Mutating a minibinder against UDP-glucuronic acid dehydrogenase

Our target is UDP-glucuronic acid dehydrogenase from Pseudomonadota, possibly just one domain of it: MNVTLLCSDRRHPVMPHLRAWAKLNGKALNVSLVDDIHDVVGGEILFLISCSQKIEKADRDKFKKVLVIHASDLPTGRGWSPHVWSIVGGADHLVVTLLEAEDTIDSGDIWHKLTIDIPSHFLSDEINEALFSAEIELIDFAVANFETIRPEAQDSTQKVTYHRKRTPDDSEISIDMPLGEQFDLIRVCDPERFPAHFRFRGHTYKITLEKLYE

Our starting design is a minibinder of 72 residues: MNLPTDLDQLRAIMESLVAQEQYALFFLVHDKAKAALPPDQASKLKDIYYEIMDKNPTKIFDWQRKQGPDYQ

Predicted starting complex, target first:
Amino acid sequence: MNVTLLCSDRRHPVMPHLRAWAKLNGKALNVSLVDDIHDVVGGEILFLISCSQKIEKADRDKFKKVLVIHASDLPTGRGWSPHVWSIVGGADHLVVTLLEAEDTIDSGDIWHKLTIDIPSHFLSDEINEALFSAEIELIDFAVANFETIRPEAQDSTQKVTYHRKRTPDDSEISIDMPLGEQFDLIRVCDPERFPAHFRFRGHTYKITLEKLYE
Amino acid sequence: MNLPTDLDQLRAIMESLVAQEQYALFFLVHDKAKAALPPDQASKLKDIYYEIMDKNPTKIFDWQRKQGPDYQ
């Protein structure tokens, strides 16, 4: 089985997990890990993992299946950064969906869903580790069930909802609002990649959280 | 930004912005108006937003993809 993992940002925090998966499975599978759709050659499965590139039908047609991992209970939460929007909205769990890629964003048939707990004290690194563990589990599921899977259409009785793309302004903290009311926003922001920040006394400061005790 | 609180006026504004392909303003108007409304009205505004998105989500999402790298 030829499996390709595409993550368009080679510095993404998921990359160590994808490299580890590729190493563990490289004896049984032919695994390629790429950061650009133009480097794929084809095969059985293409996994799109945190991929910002638009994957056109011509590229999808090089594979028997093209699969996306999306951290929402589809059809709810189509669009960008579903886990961030969910956590900022107060969620204490995430549904992580494995689905087929289509021309319409996040609309493809569903292979599997996992539910993961996101405790209210988790910071961005802990949230990411929980999410990435679920993503690896879904990759394993796809490989194990590739020949027998019967994908299901998204539930047409459920409301379709959408998340817009986030910008740096979405991570701005109000100095005048209680810290506890903004905690979900602060804790989900990666302090290196998209820091929570505020303006005070003519300067912009970033917030980095560290738990003193676990 | 001064926005109306009437949902029919907000729908007309949001639909006009999408028709003019002013997607940045469409998202901004939705966010600002939602924050200014009571919860029951904000929920109805979200339904209007989803209806507009459903008419052509591919075009709007293609535009969003071109706005630079993913921030989060």
């Amino acid at each position: 089985m030829n499996v390709t993992l595409l993550c368009s940002d080679r510095r993404h925090p998921v990359m160590p997990h994808l490299r580890a998966w590729a190493k563990l499975n490289g004896k049984a599978l032919n695994v390629s890990l790429v950061d650009d759709i133009h480097d794929v050659v084809g095969g059985e499965i293409l996994f799109l993992i945190s991929c910002s590139q638009k994957i056109e039908k011509a590229d999808r047609d090089k594979f028997k299946k093209v699969l996306v991992i999306h951290a929402s209970d589809l059809p709810t939460g189509r669009g960008w950064s579903p886990h961030v929007w969910s956590i900022v909205g107060g969620a204490d769990h995430l549904v992580v969906t494995l689905l087929e890629a289509e021309d319409t964003i996040d609309s493809g048939d569903i292979w599997h869903k996992l539910t993961i707990d996101i405790p209210s004290h988790f910071l961005s690194d802990e949230i990411n580790e929980a999410l990435f563990s679920a993503e690896i589990e879904l990759i394993d599921f796809a490989v194990a069930n590739f020949e027998t899977i019967r994908p299901e259409a998204q539930d047409s009785t459920q409301k379709v909802t959408y998340h817009r793309k986030r910008t740096p302004d979405d991570s701005e903290i109000s100095i005048d609002m209680p810290l506890g009311e903004q905690f979900d926003l602060i804790r989900v922001c990666d302090p290196e990649r998209f820091p929570a920040h505020f303006r005070f006394r003519g300067h912009t400061y970033k917030i980095t959280l560290e738990k003193l005790y676990e | 930004m001064n926005l109306p609180t009437d949902l029919d006026q907000l729908r007309a504004i949001m639909e006009s912005l999408v028709a003019q392909e002013q997607y940045a303003l469409f998202f901004l108007v939705h966010d600002k108006a939602k924050a200014a409304l009571p919860p029951d009205q904000a929920s109805k505004l979200k339904d209007i937003y989803y209806e507009i998105m459903d008419k052509n989500p591919t075009k709007i999402f293609d535009w969003q993809r071109k706005q630079g790298p993913d921030y989060q």

The site is made mostly of target loops. Trp80, Ile105 and Tyr162 offer nonpolar surface, while Lys54, Lys159, Arg164 and Lys165 supply positive charge. The binder meets them chiefly with its third helix and the tail that follows.

All the structures and effects we discuss come from a prediction model, and real binding may differ. Each candidate carries a binder mutation and is compared with the parent sequence, meaning the best design up to that point.

Candidate 1. We begin with phenylalanine 61 to tryptophan. In the third helix, Phe61 nestles against the target's Gly79, Trp80, Ile105 and Tyr162. This candidate underperforms badly in silico. The model cannot place the binder reliably, so we have no new contacts to read. Perhaps the double ring is too bulky for the space.

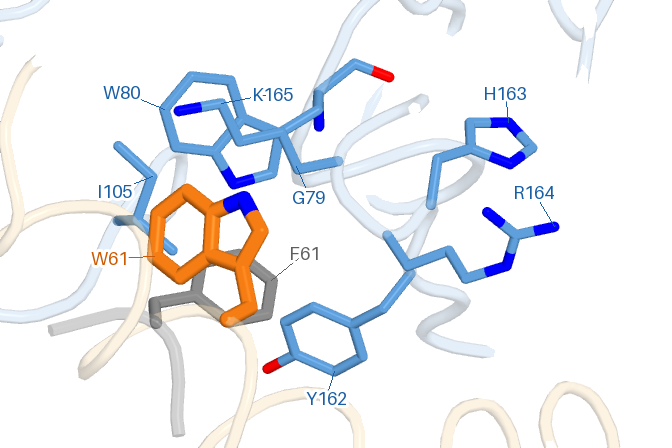
Phenylalanine 61 to tryptophan near the target's Gly79, Trp80, Ile105 and Tyr162, with the old side chain gray, the new one orange and target residues blue. Throughout, dashed lines are the polar contacts of just the one model drawn; only those that persist from model to model count as bonds in the text.

Candidate 2. At the same nonpolar patch, we take phenylalanine 61 to histidine. The mutation is expected to hurt, and again the binding arrangement is uncertain. Histidine keeps a flat ring but is smaller and more polar, so in this parent sequence it may not make up for the lost hydrophobic contact.

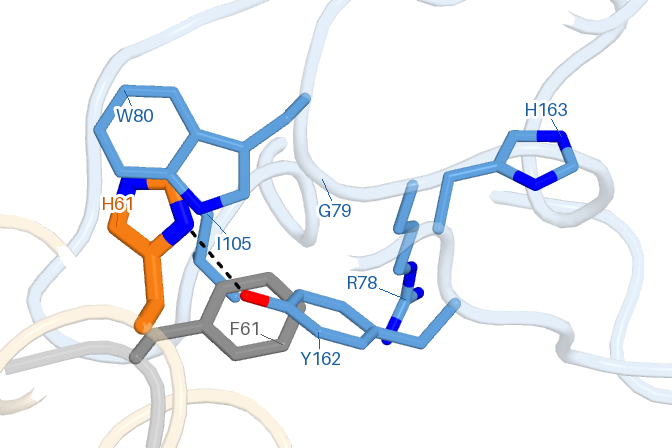
Phenylalanine 61 to histidine, beside the target's Trp80, Ile105 and Tyr162.

Candidate 3. Now comes phenylalanine 61 to serine, replacing the ring that lies among the target's Trp80, Ile105 and Tyr162. In silico, it underperforms by a wide margin. No trustworthy complex emerges. A small hydroxyl side chain would probably leave this patch unfilled.

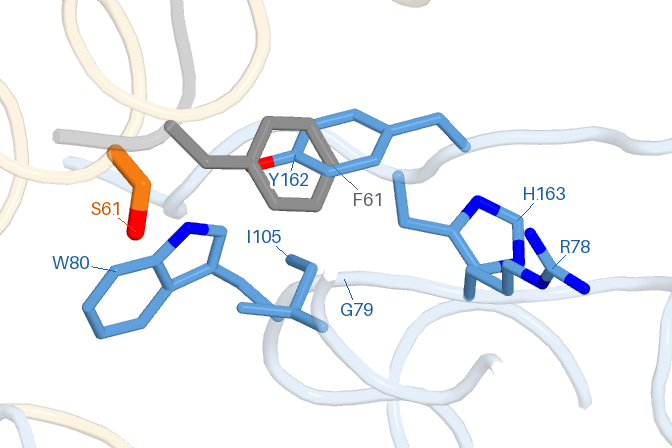
Phenylalanine 61 to serine, with the target's Gly79, Trp80, Ile105 and Tyr162.

Candidate 4. We move along the helix for aspartate 54 to tryptophan. The binder's Asp54 rests against the target's Tyr162 and hydrogen-bonds to it. We expect this mutation to hurt a great deal. The model settles on no dependable placement, so we can only suppose that a large ring is a poor substitute for a compact hydrogen-bond acceptor.

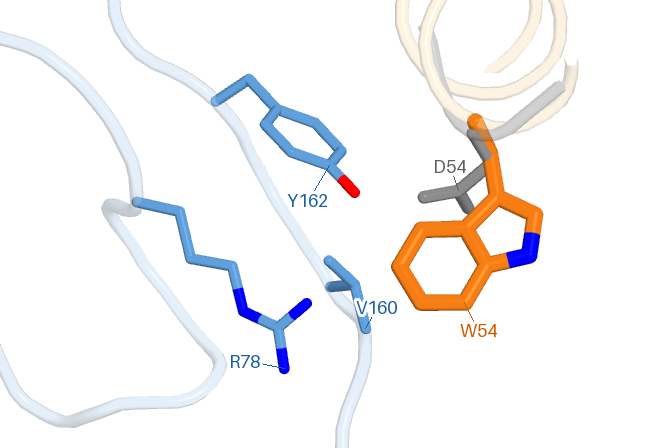
Aspartate 54 to tryptophan, overlaid on the parent's pose near the target's Arg78, Val160 and Tyr162.

Candidate 5. Here we have proline 57 to valine. Pro57 sits within the third helix and touches the target's Tyr162. The candidate outperforms the parent sequence in silico and takes its place. Valine touches the same tyrosine, so the contacts do not explain the gain. Proline lacks the backbone NH that a helix uses for hydrogen bonding, and restoring it may steady this stretch.

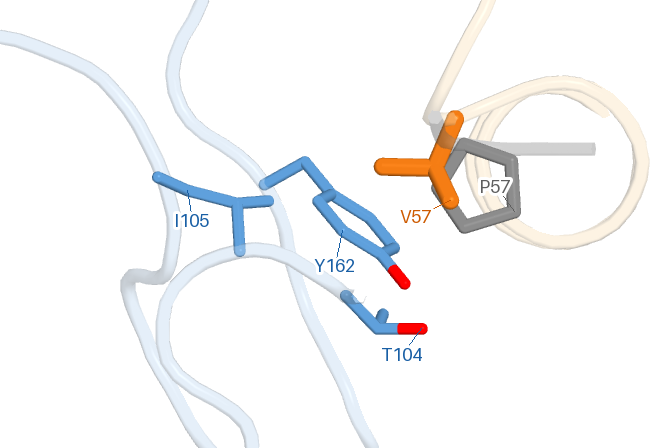
Proline 57 to valine, next to the target's Thr104, Ile105 and Tyr162.

Candidate 6. With Val57 in place, we try arginine 65 to serine. Near the end of the helix, Arg65 lies against the target's Trp80 and Lys54, close to the lysine's like charge. The change is expected to hurt. Serine only grazes the target's Trp80 and Lys165, and the binder's Gln64 loses a hydrogen bond to the Lys165 backbone. Arginine's long reach seems to be worth more than any repulsion costs.

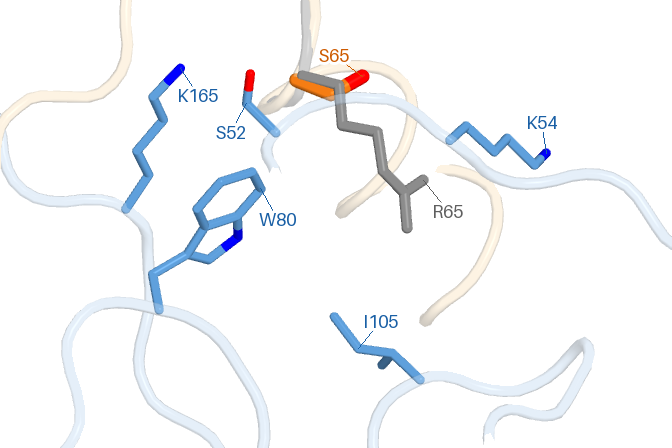
Arginine 65 to serine, among the target's Lys54, Trp80 and Lys165.

Candidate 7. Next is arginine 65 to asparagine, again replacing the side chain that meets the target's Lys54 and Trp80. This one underperforms severely in silico. Asparagine keeps contact with Trp80 but not with Lys54. Both shorter residues give up the lysine, which suggests that length matters, although the contacts do not tell us why asparagine fares worse than serine.

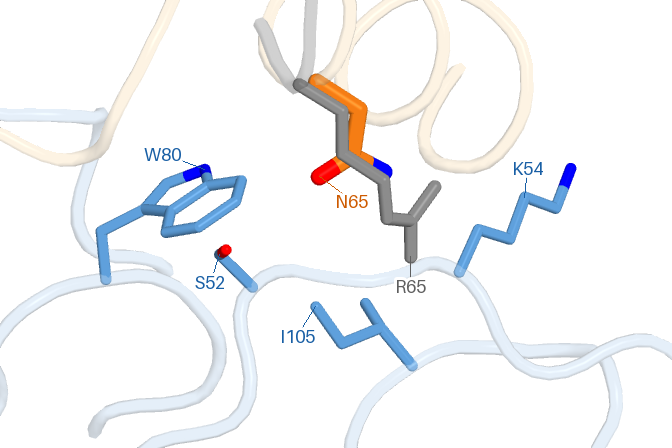
Arginine 65 to asparagine, with the target's Ser52, Lys54 and Trp80.

Candidate 8. Consider glutamine 64 to glutamate. From the third helix, Gln64 touches the target's Trp80, Arg164 and Lys165, with hydrogen bonding to Lys165 that involves both backbones. The mutation is expected to help, and we carry it forward in the parent sequence. Glutamate keeps those contacts and adds a hydrogen bond to Trp80. A carboxylate is a good acceptor for the indole NH, and its charge probably suits the basic neighbors too.

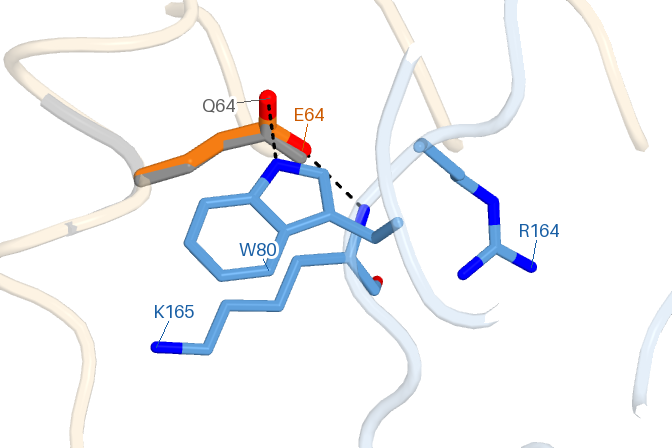
Glutamine 64 to glutamate, facing the target's Trp80, Arg164 and Lys165.

Candidate 9. At the tip of the tail, we change glutamine 72 to phenylalanine. In the parent sequence, Gln72 leans on the target's Phe194. The result underperforms in silico. The new ring meets the target's Ser81 instead, and the target's Tyr162 trades its contact and hydrogen bond with the binder's Asp54 for ones with Glu64. The mutation appears to shift the interface without gaining an aromatic pairing.

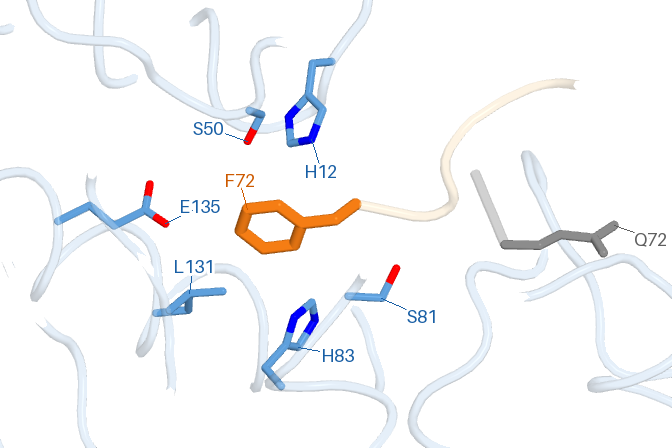
Glutamine 72 to phenylalanine, with the old binder overlaid on the new pose near the target's Ser81, His83 and Leu131.

Candidate 10. Back on the helix, we take tyrosine 50 to alanine. Tyr50 lies against the target's Thr161 and Tyr162. In silico, the candidate is about level with the parent sequence, which we keep. Alanine just brushes the target's Val160 and Tyr162, while the binder's Asp62 gains contact with the target's Lys54. Apparently the large ring contributes little overall.

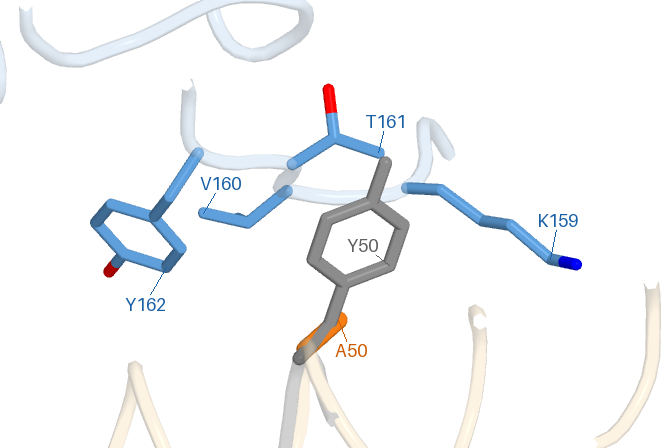
Tyrosine 50 to alanine, alongside the target's Val160, Thr161 and Tyr162.

Candidate 11. We turn to glutamate 64 to lysine. Glu64 hydrogen-bonds to the target's Trp80 and Lys165 and touches Arg164. This is expected to hurt heavily, and the model offers no credible docking. Lysine's side chain cannot accept a hydrogen bond from tryptophan, and it would bring positive charge to an already basic spot. Either could explain the loss.

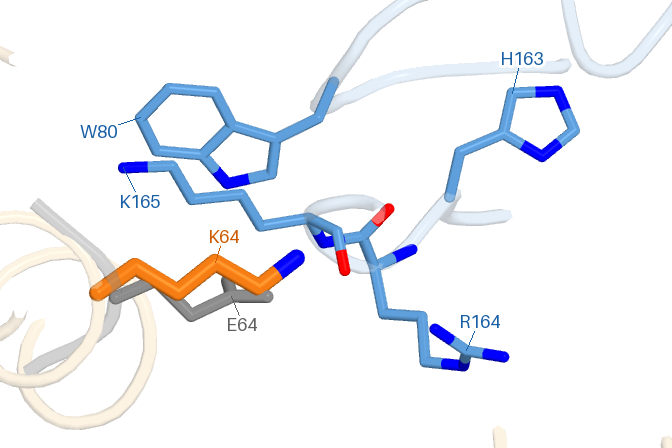
Glutamate 64 to lysine, overlaid on the parent's pose by the target's Trp80, Arg164 and Lys165.

Candidate 12. The mutation here is tyrosine 50 to threonine, replacing the ring beside the target's Thr161 and Tyr162. We expect it to make little difference, and the parent sequence stays. Threonine keeps the Tyr162 contact and loses Thr161. As with alanine, bulk at this position seems dispensable.

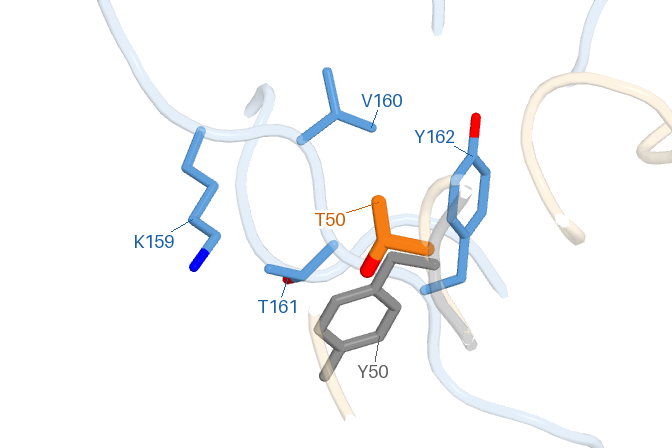
Tyrosine 50 to threonine, near the target's Thr161 and Tyr162.

Candidate 13. Now we try aspartate 54 to valine, at the binder position that touches and hydrogen-bonds to the target's Tyr162. The candidate underperforms in silico. Valine contacts the target's Val160 instead, and its side chain cannot form the hydrogen bond. With both a large and a small hydrophobic replacement falling short, the position seems to prefer a polar acceptor.

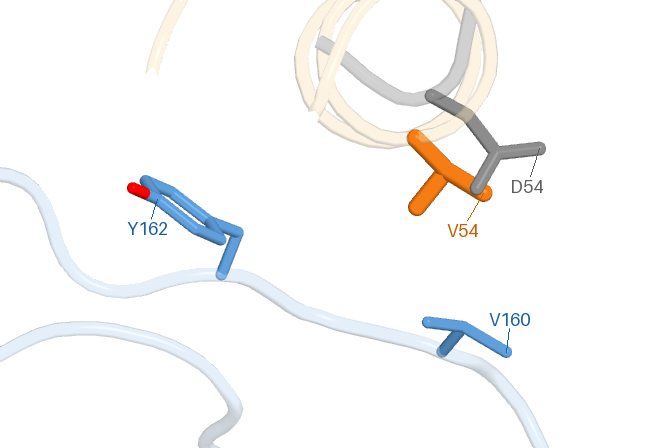
Aspartate 54 to valine, with the target's Val160 and Tyr162.

Candidate 14. Earlier in the helix, we take aspartate 47 to leucine. Asp47 forms a salt bridge with the target's Lys159. The mutation is expected to hurt. Leucine hardly reaches the lysine, and the target's Tyr162 again switches from the binder's Asp54 to Glu64. The charge pair probably helps hold this end of the helix in position.

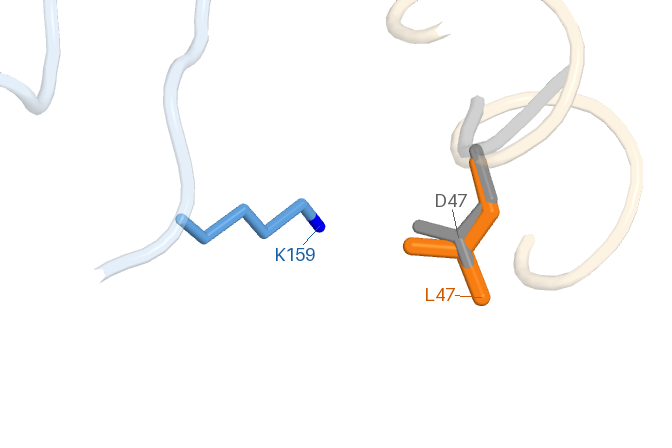
Aspartate 47 to leucine, opposite the target's Lys159.

Candidate 15. We come to tyrosine 50 to aspartate, once more replacing the ring against the target's Thr161 and Tyr162. It outperforms in silico and becomes the parent sequence. Aspartate keeps contact with Thr161 and makes a hydrogen bond to the backbone of Tyr162. Since alanine and threonine are neutral here, the gain likely comes from that bond, perhaps aided by negative charge near the target's Lys159, and not from shrinking the side chain.

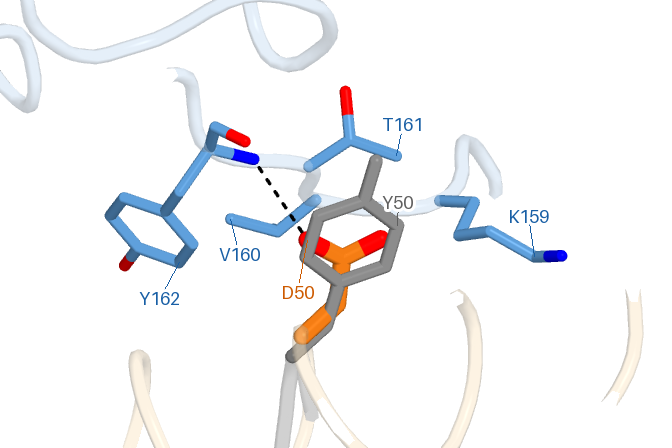
Tyrosine 50 to aspartate, beside the target's Lys159, Thr161 and Tyr162.

Candidate 16. In a parent sequence that now has Asp50, Val57 and Glu64, we revisit phenylalanine 61 to histidine. Phe61 still touches the target's Gly79, Trp80, Ile105 and Tyr162. This time the two perform about equally in silico, and we retain phenylalanine. Histidine lies against Trp80 and Ile105 and hydrogen-bonds to Trp80 and Tyr162. The binder's Asp54 lets go of Tyr162, while its Glu64 bonds to that residue, its Tyr49 bonds to that residue's backbone, and its Asp47 gains contact with the target's Lys159. The inherited mutations may let the interface accommodate a polar ring, though we cannot credit any one of them.

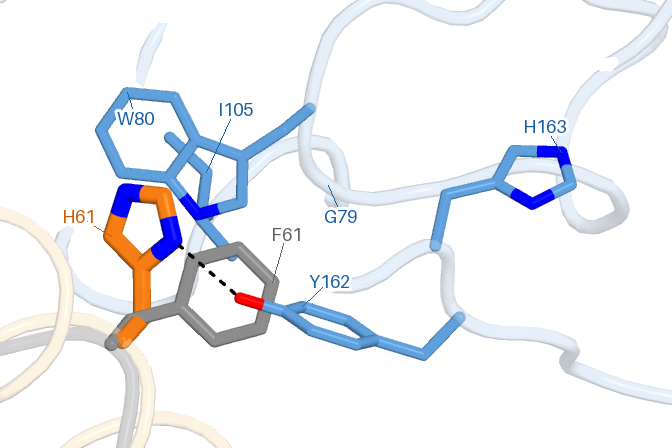
Phenylalanine 61 to histidine, among the target's Gly79, Trp80, Ile105 and Tyr162.

Candidate 17. In the tail, we change aspartate 70 to histidine. Asp70 currently touches the target's Ser52. The mutation is expected neither to help nor to hurt appreciably, so we leave it behind. Histidine touches the target's Trp80 instead, suggesting that this loop position can exchange one modest contact for another.

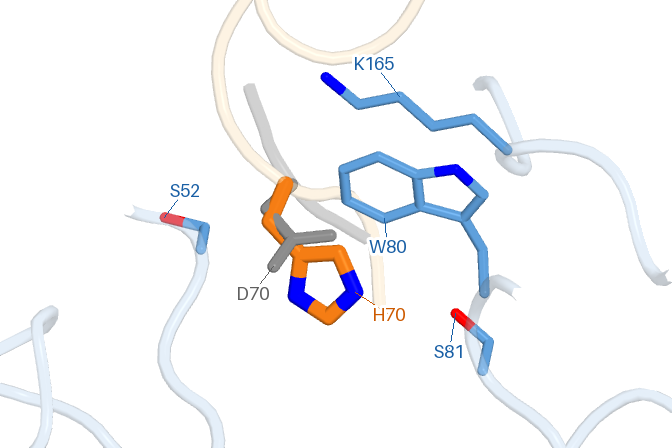
Aspartate 70 to histidine, near the target's Ser52, Trp80 and Lys165.

The best design overall is candidate 15, which combines proline 57 to valine, glutamine 64 to glutamate and tyrosine 50 to aspartate. It far outperforms the starting design in silico, and the model is confident about its interface.

Its sequence is: MNLPTDLDQLRAIMESLVAQEQYALFFLVHDKAKAALPPDQASKLKDIYDEIMDKNVTKIFDWERKQGPDYQ

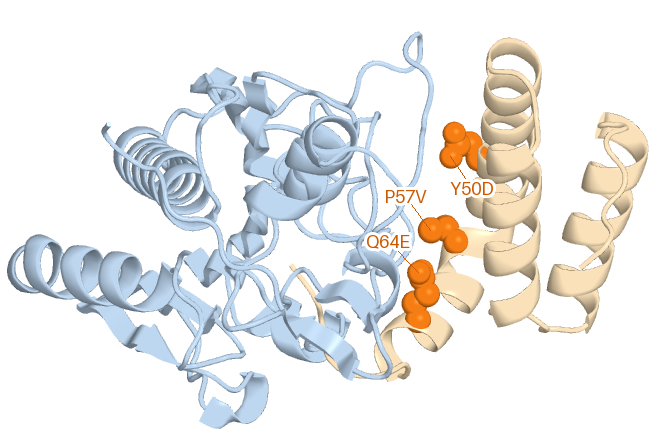
The final complex, with the target pale blue, the binder pale orange and the side chains that differ from the start as orange spheres.

So what does this target want from a binder? The predictions favor a medium-sized aromatic ring at binder position 61, set among the target's Trp80, Ile105 and Tyr162. Phenylalanine serves well, and histidine matches it only in the improved background. Nearby, they favor valine over proline at position 57, also against Tyr162.

Around that center, they favor acidic side chains with specific partners. The binder's Asp47 pairs with the target's Lys159, Asp50 bonds to the backbone of Tyr162, Asp54 bonds to that same tyrosine, and Glu64 bonds to Trp80 beside Lys165. Position 65 is the exception, where a long arginine is preferred to the shorter residues tried, despite the target's neighboring Lys54. The binder's Asp31 and Asp62 also form modeled salt bridges, and its Tyr71 lies against the target's Pro168 and Phe194, but these remain untested.

The predictions argue against tryptophan or serine at binder position 61, hydrophobic replacements at 47 and 54, positive charge at 64, short side chains at 65, and phenylalanine at 72.